# Reading the interface between a minibinder and acetolactate synthase 2 small subunit

Our target was acetolactate synthase 2 small subunit, in this sequence: MNQQIQHQLTIKANDTLGTLERILRVVRHRGGHIESMQMQTIENNLLILTLRLTIERDLSMLQNQVAKLEDVISIE

We began with this 75-residue minibinder: MSEEEERRRRIAIARTLSILFALSVKEFKKGKSPDEVRKILREALKDLKKEYNLPDEDVKSFLRIIDLMVELKEN

The predicted pose of the binder on its target:
């Protein structure tokens, strides 16, 4: 069994396929592995992306890069 | 585009993404290789394009997202 710590990220962003693509590219760049992904669309053109991932490198660098994306409103 | 048409497009996008992700999980669980999963998802996208009348620009975006989904599930 993998004993690596899983992290859950909840990302609120403007609802576009381009935004989703950019988020996933950051995850790839920072060496993340996605265990699960769930997307919900909500009112006012917003999406909530919930990622459960493992990462061997700094999670904070991944979080900071996602937060800098133009259409990302928050990450927690 | 009208508010109603934009809403329908967002629904189609969300459903297409949900179907593709679920299919990727299913096929990886069967032991398929990343290349096999990519092919399966691309074929499914062709059917979904017809079913939901996805515009070409969304299809192009989904093709890139498929590659990312597969890469992020492997390793």
């Amino acid at each position: 069994m993998n004993q690596q710590i899983q992290h859950q990220l909840t990302i609120k962003a403007n609802d576009t396929l381009g935004t989703l693509e950019r988020i996933l590219r950051v995850v790839r760049h920072r060496g993340g592995h996605i265990e699960s992904m769930q997307m919900q669309t909500i009112e006012n053109n917003l999406l909530i992306l919930t990622l459960r991932l493992t990462i061997e490198r700094d999670l904070s660098m991944l979080q900071n890069q996602v937060a800098k994306l133009e259409d990302v409103i928050s990450i927690e | 585009m009208s508010e109603e048409e934009e809403r329908r497009r967002r629904i189609a996008i969300a459903r297409t993404l949900s179907i593709l992700f679920a299919l990727s999980v299913k096929e990886f669980k069967k032991g398929k290789s990343p290349d096999e999963v990519r092919k399966i998802l691309r074929e499914a996208l062709k059917d979904l394009k017809k079913e939901y009348n996805l515009p070409d620009e969304d299809v192009k975006s989904f093709l890139r997202i498929i590659d990312l989904m597969v890469e992020l599930k492997e390793n």

The site had two sides. A helical face of the target offered Leu17, Leu20, Leu24 and Val27, bordered by the charged Glu21, Arg25 and Arg28. Beside it ran a strand, from His33 to Thr41. The binder's third helix covered mainly the helical face, while its first helix reached across to the strand.

Every structure and binding outcome here was computed, and none was measured. Each variant was built on, and compared with, the best design so far, which I'll call the baseline.

## The third helix and the helical face

If L68D and L72V were made together, binding would probably be severely compromised. Binder Leu68 had rested against target Glu21, Leu24 and Arg25, and binder Leu72 against target Leu24, Val27, Arg28 and Ile34. The variant could not be placed reliably, so its contacts were unknown. Burying an aspartate was a plausible cost, but the pair could not establish that.

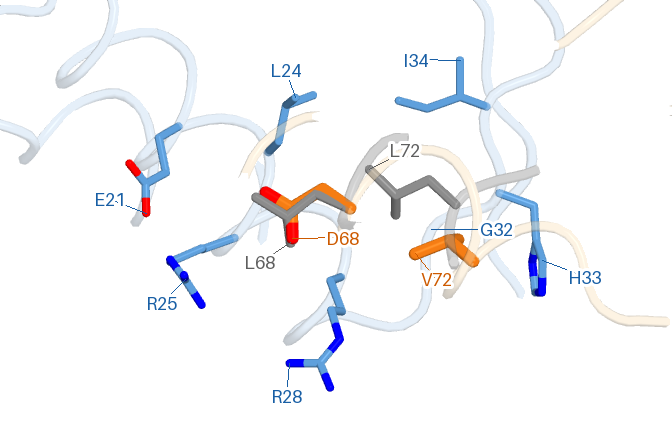
L68D and L72V are laid onto the earlier pose near target Leu24, Arg28 and Ile34, with old side chains gray, new ones orange and target residues blue. Here and below, any dashes link polar atoms that lie close in one sampled model; a bond that most other predictions lack is treated as absent in the text.

Per the model, L17F with L72K probably impaired recognition of the target. Binder Phe17 kept the leucine's contacts with target Leu20 and Met39 and added Leu24 and Met37. Binder Lys72, however, only grazed target Arg28, giving up the old packing and a backbone hydrogen bond to target Ile34. That loss may have outweighed any gain.

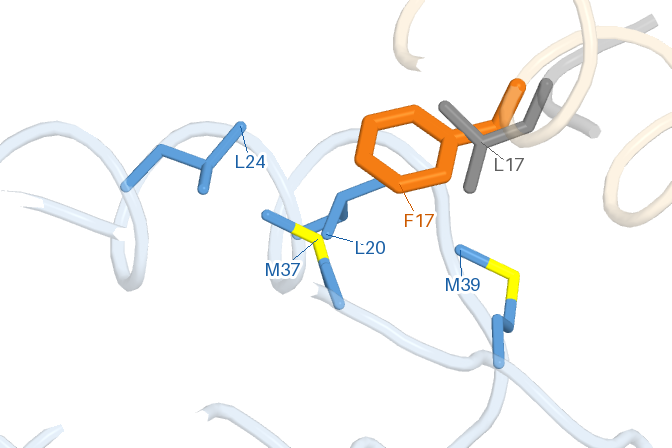
L17F is shown with target Leu20, Leu24, Met37 and Met39.

What L72W did to predicted binding was weaken it. The tryptophan still lay against target Leu24, Arg28 and Ile34, but lost Val27 and the backbone bond to Ile34. Its bulk may have held the two backbones apart.

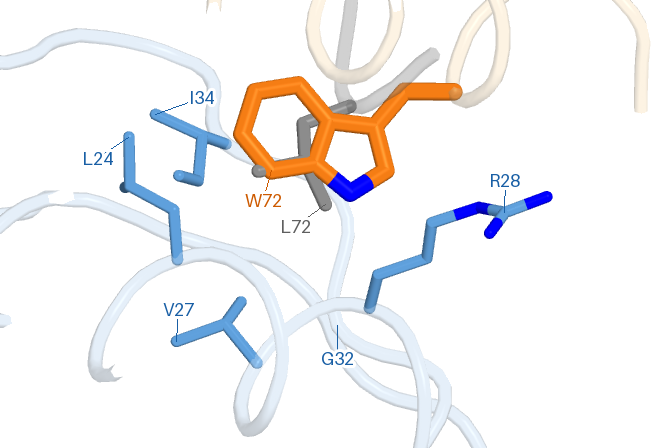
L72W is shown with target Leu24, Val27, Arg28 and Ile34.

## The rim and the centre

The computed verdict on E74W was that it seemed not to matter for binding. The glutamate, in the binder's tail, had only brushed target His33, and the tryptophan found no lasting partner.

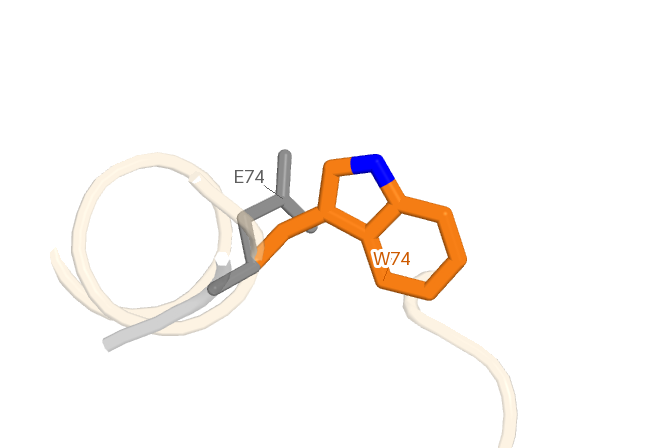
E74W is shown with no target residue near enough to draw.

If E6S were made, binding would probably be untouched. Glutamate and serine alike sat at the margin, just within reach of target Asn45.

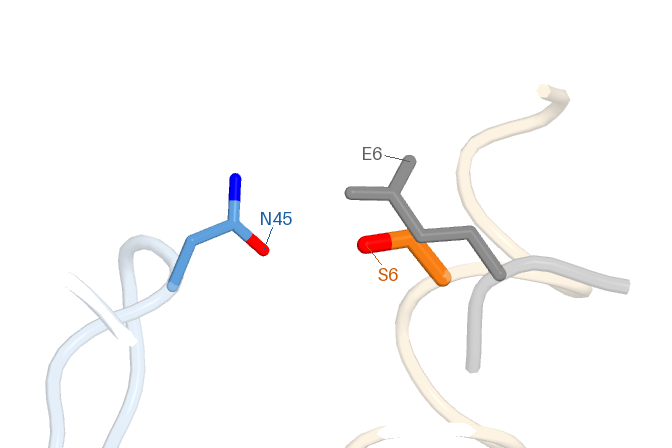
E6S is shown with target Asn45.

Per the model, E6S with I65N probably impaired recognition. Binder Ile65 had nestled against target Leu17, Leu20 and Glu21. Asparagine hydrogen-bonded to the backbone of Glu21 but left both leucines, while binder Ser6 made no stable contact. Since E6S alone had been neutral, lost hydrophobic packing was the likely cause. The starting design remained the baseline.

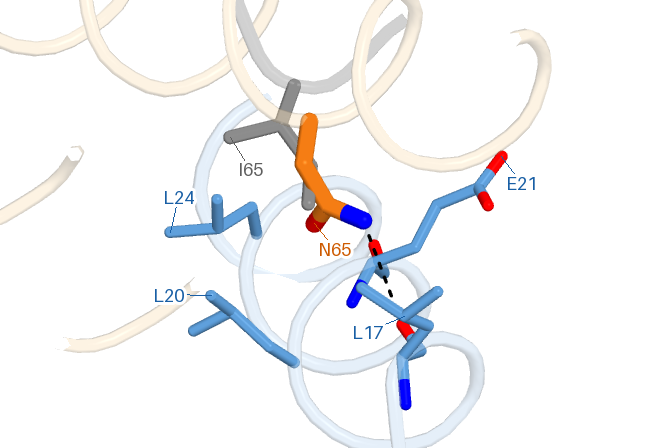
I65N is shown with target Leu17, Leu20, Glu21 and Leu24.

## The first helix and the strand

What S18N did to predicted binding was strengthen it greatly. The binder's serine had made no steady contact, whereas asparagine lay against target Gln38 and hydrogen-bonded to the backbone of Met39. An exposed strand edge offers unpaired backbone groups, and the longer side chain apparently reached one. This variant became the baseline.

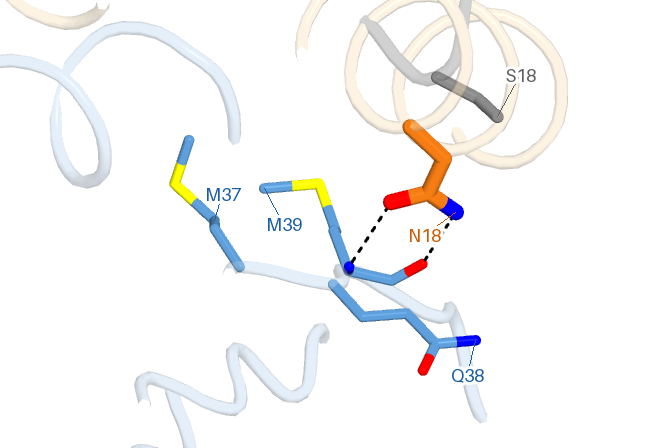
S18N is shown with target Met37, Gln38 and Met39.

N18T with E71K seemed, in the prediction, to hurt binding badly. The shorter threonine lost both of the asparagine's contacts. At binder position 71, a salt bridge to target Arg28 gave way to two neighbouring positive charges, and binder Leu72 lost its backbone bond to target Ile34. Contacts gained elsewhere evidently did not compensate, and either edit could have done the harm.

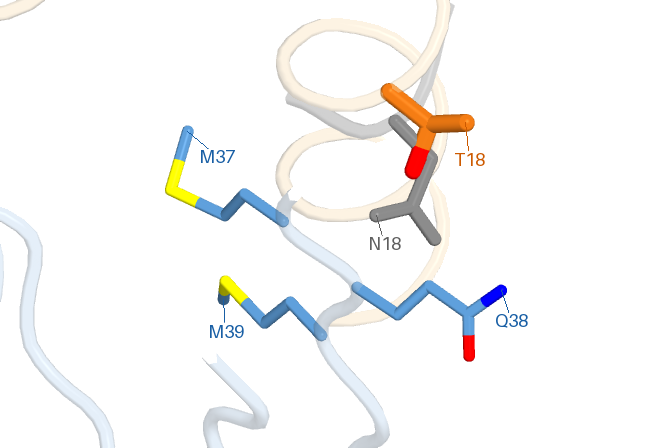
N18T is shown with target Met37, Gln38 and Met39.

If L17A were made, binding would probably stay much the same. The binder's leucine had packed against target Leu20, Met37 and Met39, which alanine scarcely reached. New contacts from binder Arg10 and Asn18 may have offset the loss. The edit was not kept.

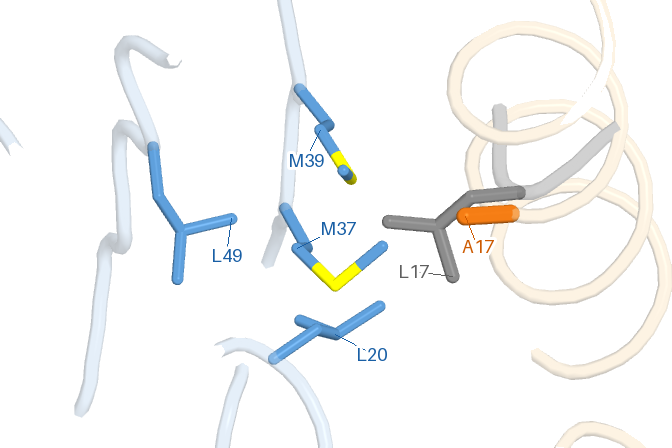
L17A is shown with target Leu20, Met37, Met39 and Leu49.

## The binder's tail and target His33

Per the model, L72V with K73Q probably enhanced recognition, and both edits entered the baseline. Valine let go of target Leu24 but kept Val27, Arg28, Ile34 and the backbone bond to Ile34. A backbone hydrogen bond to target His33 moved from binder position 72 to 73, and binder Arg10 gained a salt bridge with target Asp15. Neither edit could take sole credit, but the result pointed to L68D as the likelier problem in our first variant.

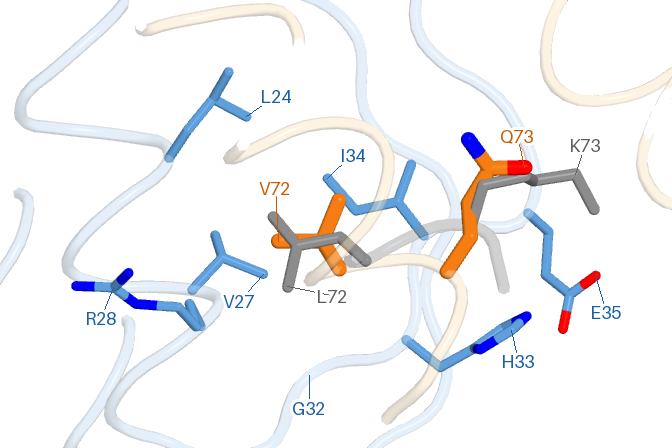
L72V and K73Q are shown with target Val27, Arg28, His33 and Ile34.

What F62I with Q73A did to modelled binding was leave it about as it was. Isoleucine touched target Leu17, as phenylalanine had. Alanine kept the hydrogen bond to target His33, which came from the binder's backbone and needed no glutamine side chain. The baseline stood.

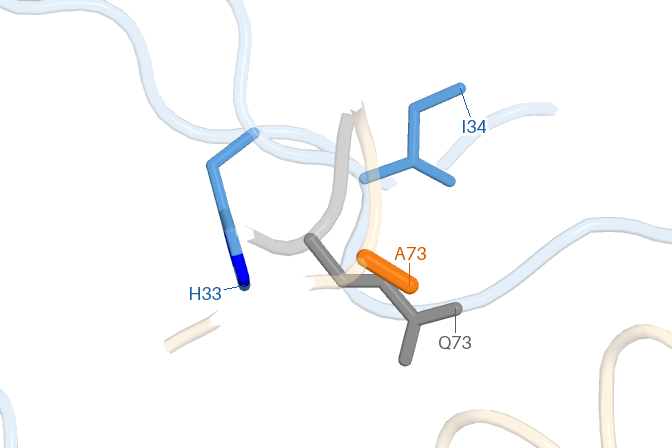
Q73A is shown with target His33 and Ile34.

The computed verdict on A14R with N75K was that it seemed to hurt binding severely. Arginine, like alanine, sat against target Met39, but binder Asn18 lost its bond to that residue's backbone, perhaps through crowding. Binder Lys75 also lost the asparagine's hold on target Gly31, Gly32 and His33. The two effects could not be separated.

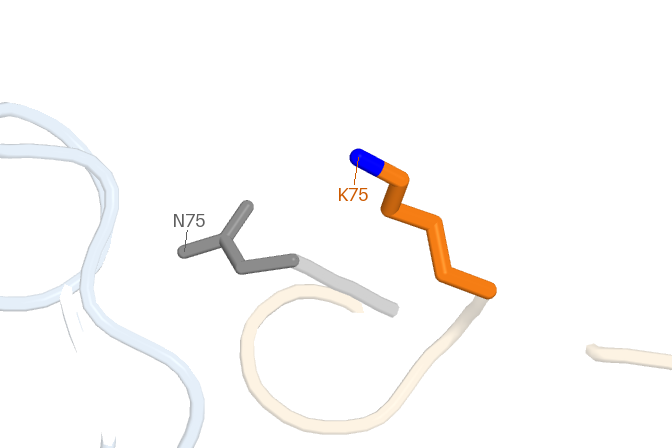
N75K is shown with the old binder laid onto the new pose and no target residue near enough to draw.

## Around the target's arginines

If L68F were made, binding would probably be compromised. Phenylalanine met the same target residues as leucine: Glu21, Leu24, Arg25 and Arg28. The contacts did not explain the decline, though a rigid ring may have fitted less comfortably.

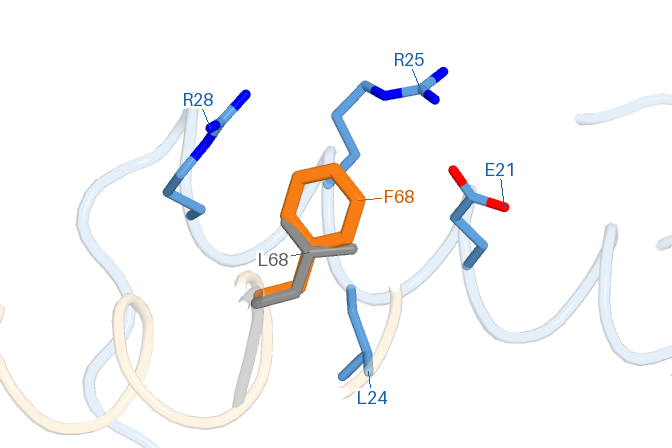
L68F is shown with target Glu21, Leu24, Arg25 and Arg28.

Per the model, D47G with E71D probably left recognition intact. Binder position 47, on the second helix, had no steady partner before or after. Binder Asp71 preserved the salt bridge to target Arg28, suggesting that charge mattered more than length there. Neither edit was carried forward.

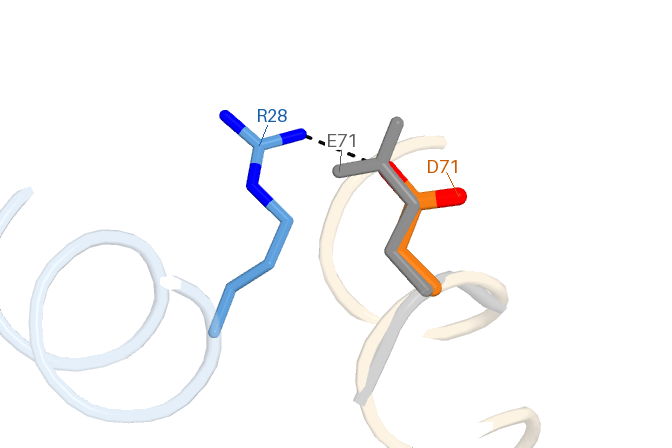
E71D is shown with target Arg28.

## Along the strand and back to target Leu17

What I11M did to predicted binding was leave it essentially as it was. Both side chains merely skimmed target Thr41, and the baseline kept its isoleucine.

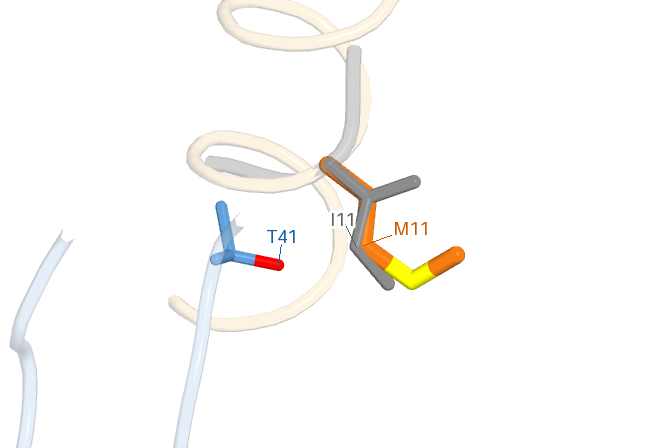
I11M is shown with target Thr41.

F21W with S61T seemed not to matter for modelled binding. Tryptophan covered target Ile34, Ser36 and Met37 as phenylalanine had, losing only Glu35, and threonine took over serine's contact with target Leu17. These edits were also left behind.

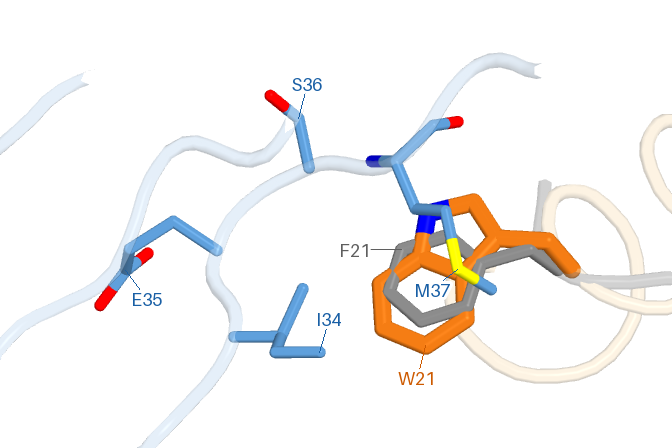
F21W is shown with target Ile34, Glu35, Ser36 and Met37.

If I13N were made, binding would probably be improved. Asparagine stayed against target Leu17, where isoleucine had been, and binder Arg10 gained a backbone hydrogen bond to target Thr41. The edited residue's own contacts offered no explanation, though the first helix may have settled a little differently. This variant became the baseline.

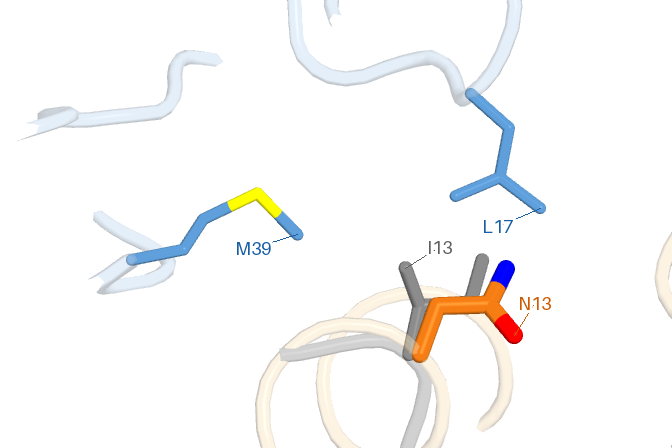
I13N is shown with target Leu17 and Met39.

Per the model, F62W probably left recognition intact. The larger ring reached target Leu20 as well as Leu17, and binder Asn75 gained a bond to the backbone of target Arg28. Meanwhile binder Asn18 and Phe21 each lost some packing on the strand, possibly cancelling those gains. The edit was not kept.

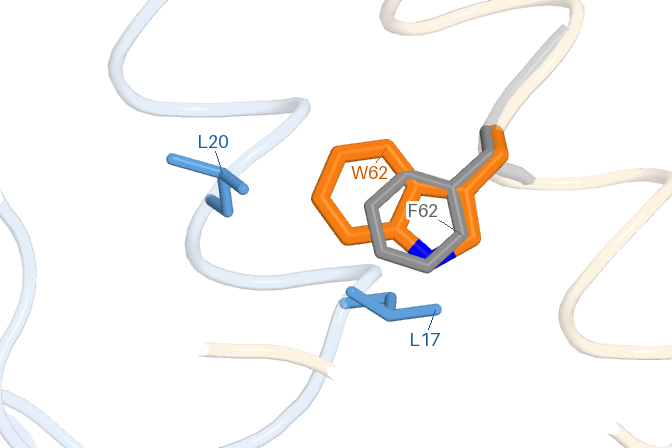
F62W is shown with target Leu17 and Leu20.

## The whole interface

The best design carried I13N, S18N, L72V and K73Q, and its predicted binding ranked far above that of the start.

Its sequence was: MSEEEERRRRIANARTLNILFALSVKEFKKGKSPDEVRKILREALKDLKKEYNLPDEDVKSFLRIIDLMVEVQEN

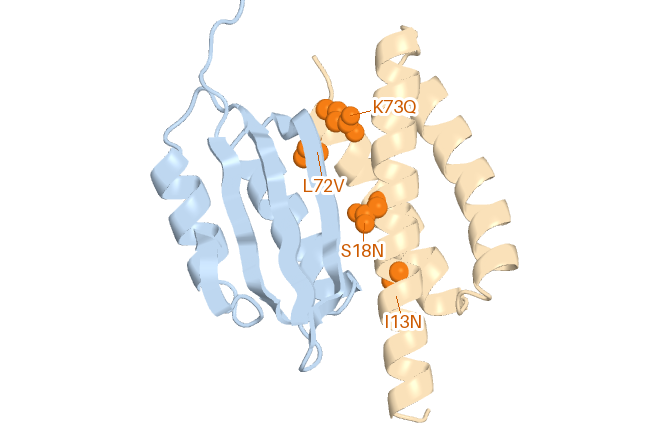
The final complex is shown with the target pale blue, the binder pale orange and the side chains that differ from the start as orange spheres.

So what did this target want? Along its strand, the predictions favored hydrogen bonds to the backbone. Binder Asn18 reaching target Met39 was the clearest case, and binder position 72 paired with target Ile34. Between them, either phenylalanine or tryptophan at binder position 21 served as a cover for the strand.

On the helical face, the predictions favored aliphatic side chains of moderate size: binder Ile65, Leu68, and valine or leucine at 72. An acidic residue at binder position 71 complemented target Arg28, and asparagine was preferred to isoleucine at binder position 13. Binder positions 6, 11, 62 and 74 tolerated the substitutions tried, so extra contact alone did not guarantee a gain.

The predictions argued against bulky rings at binder positions 68 and 72, and against a polar residue at 65. With less certainty, because these edits came in pairs, they also argued against charges at 14, 68 and 72, lysine at 71 or 75, and a shorter side chain in place of Asn18.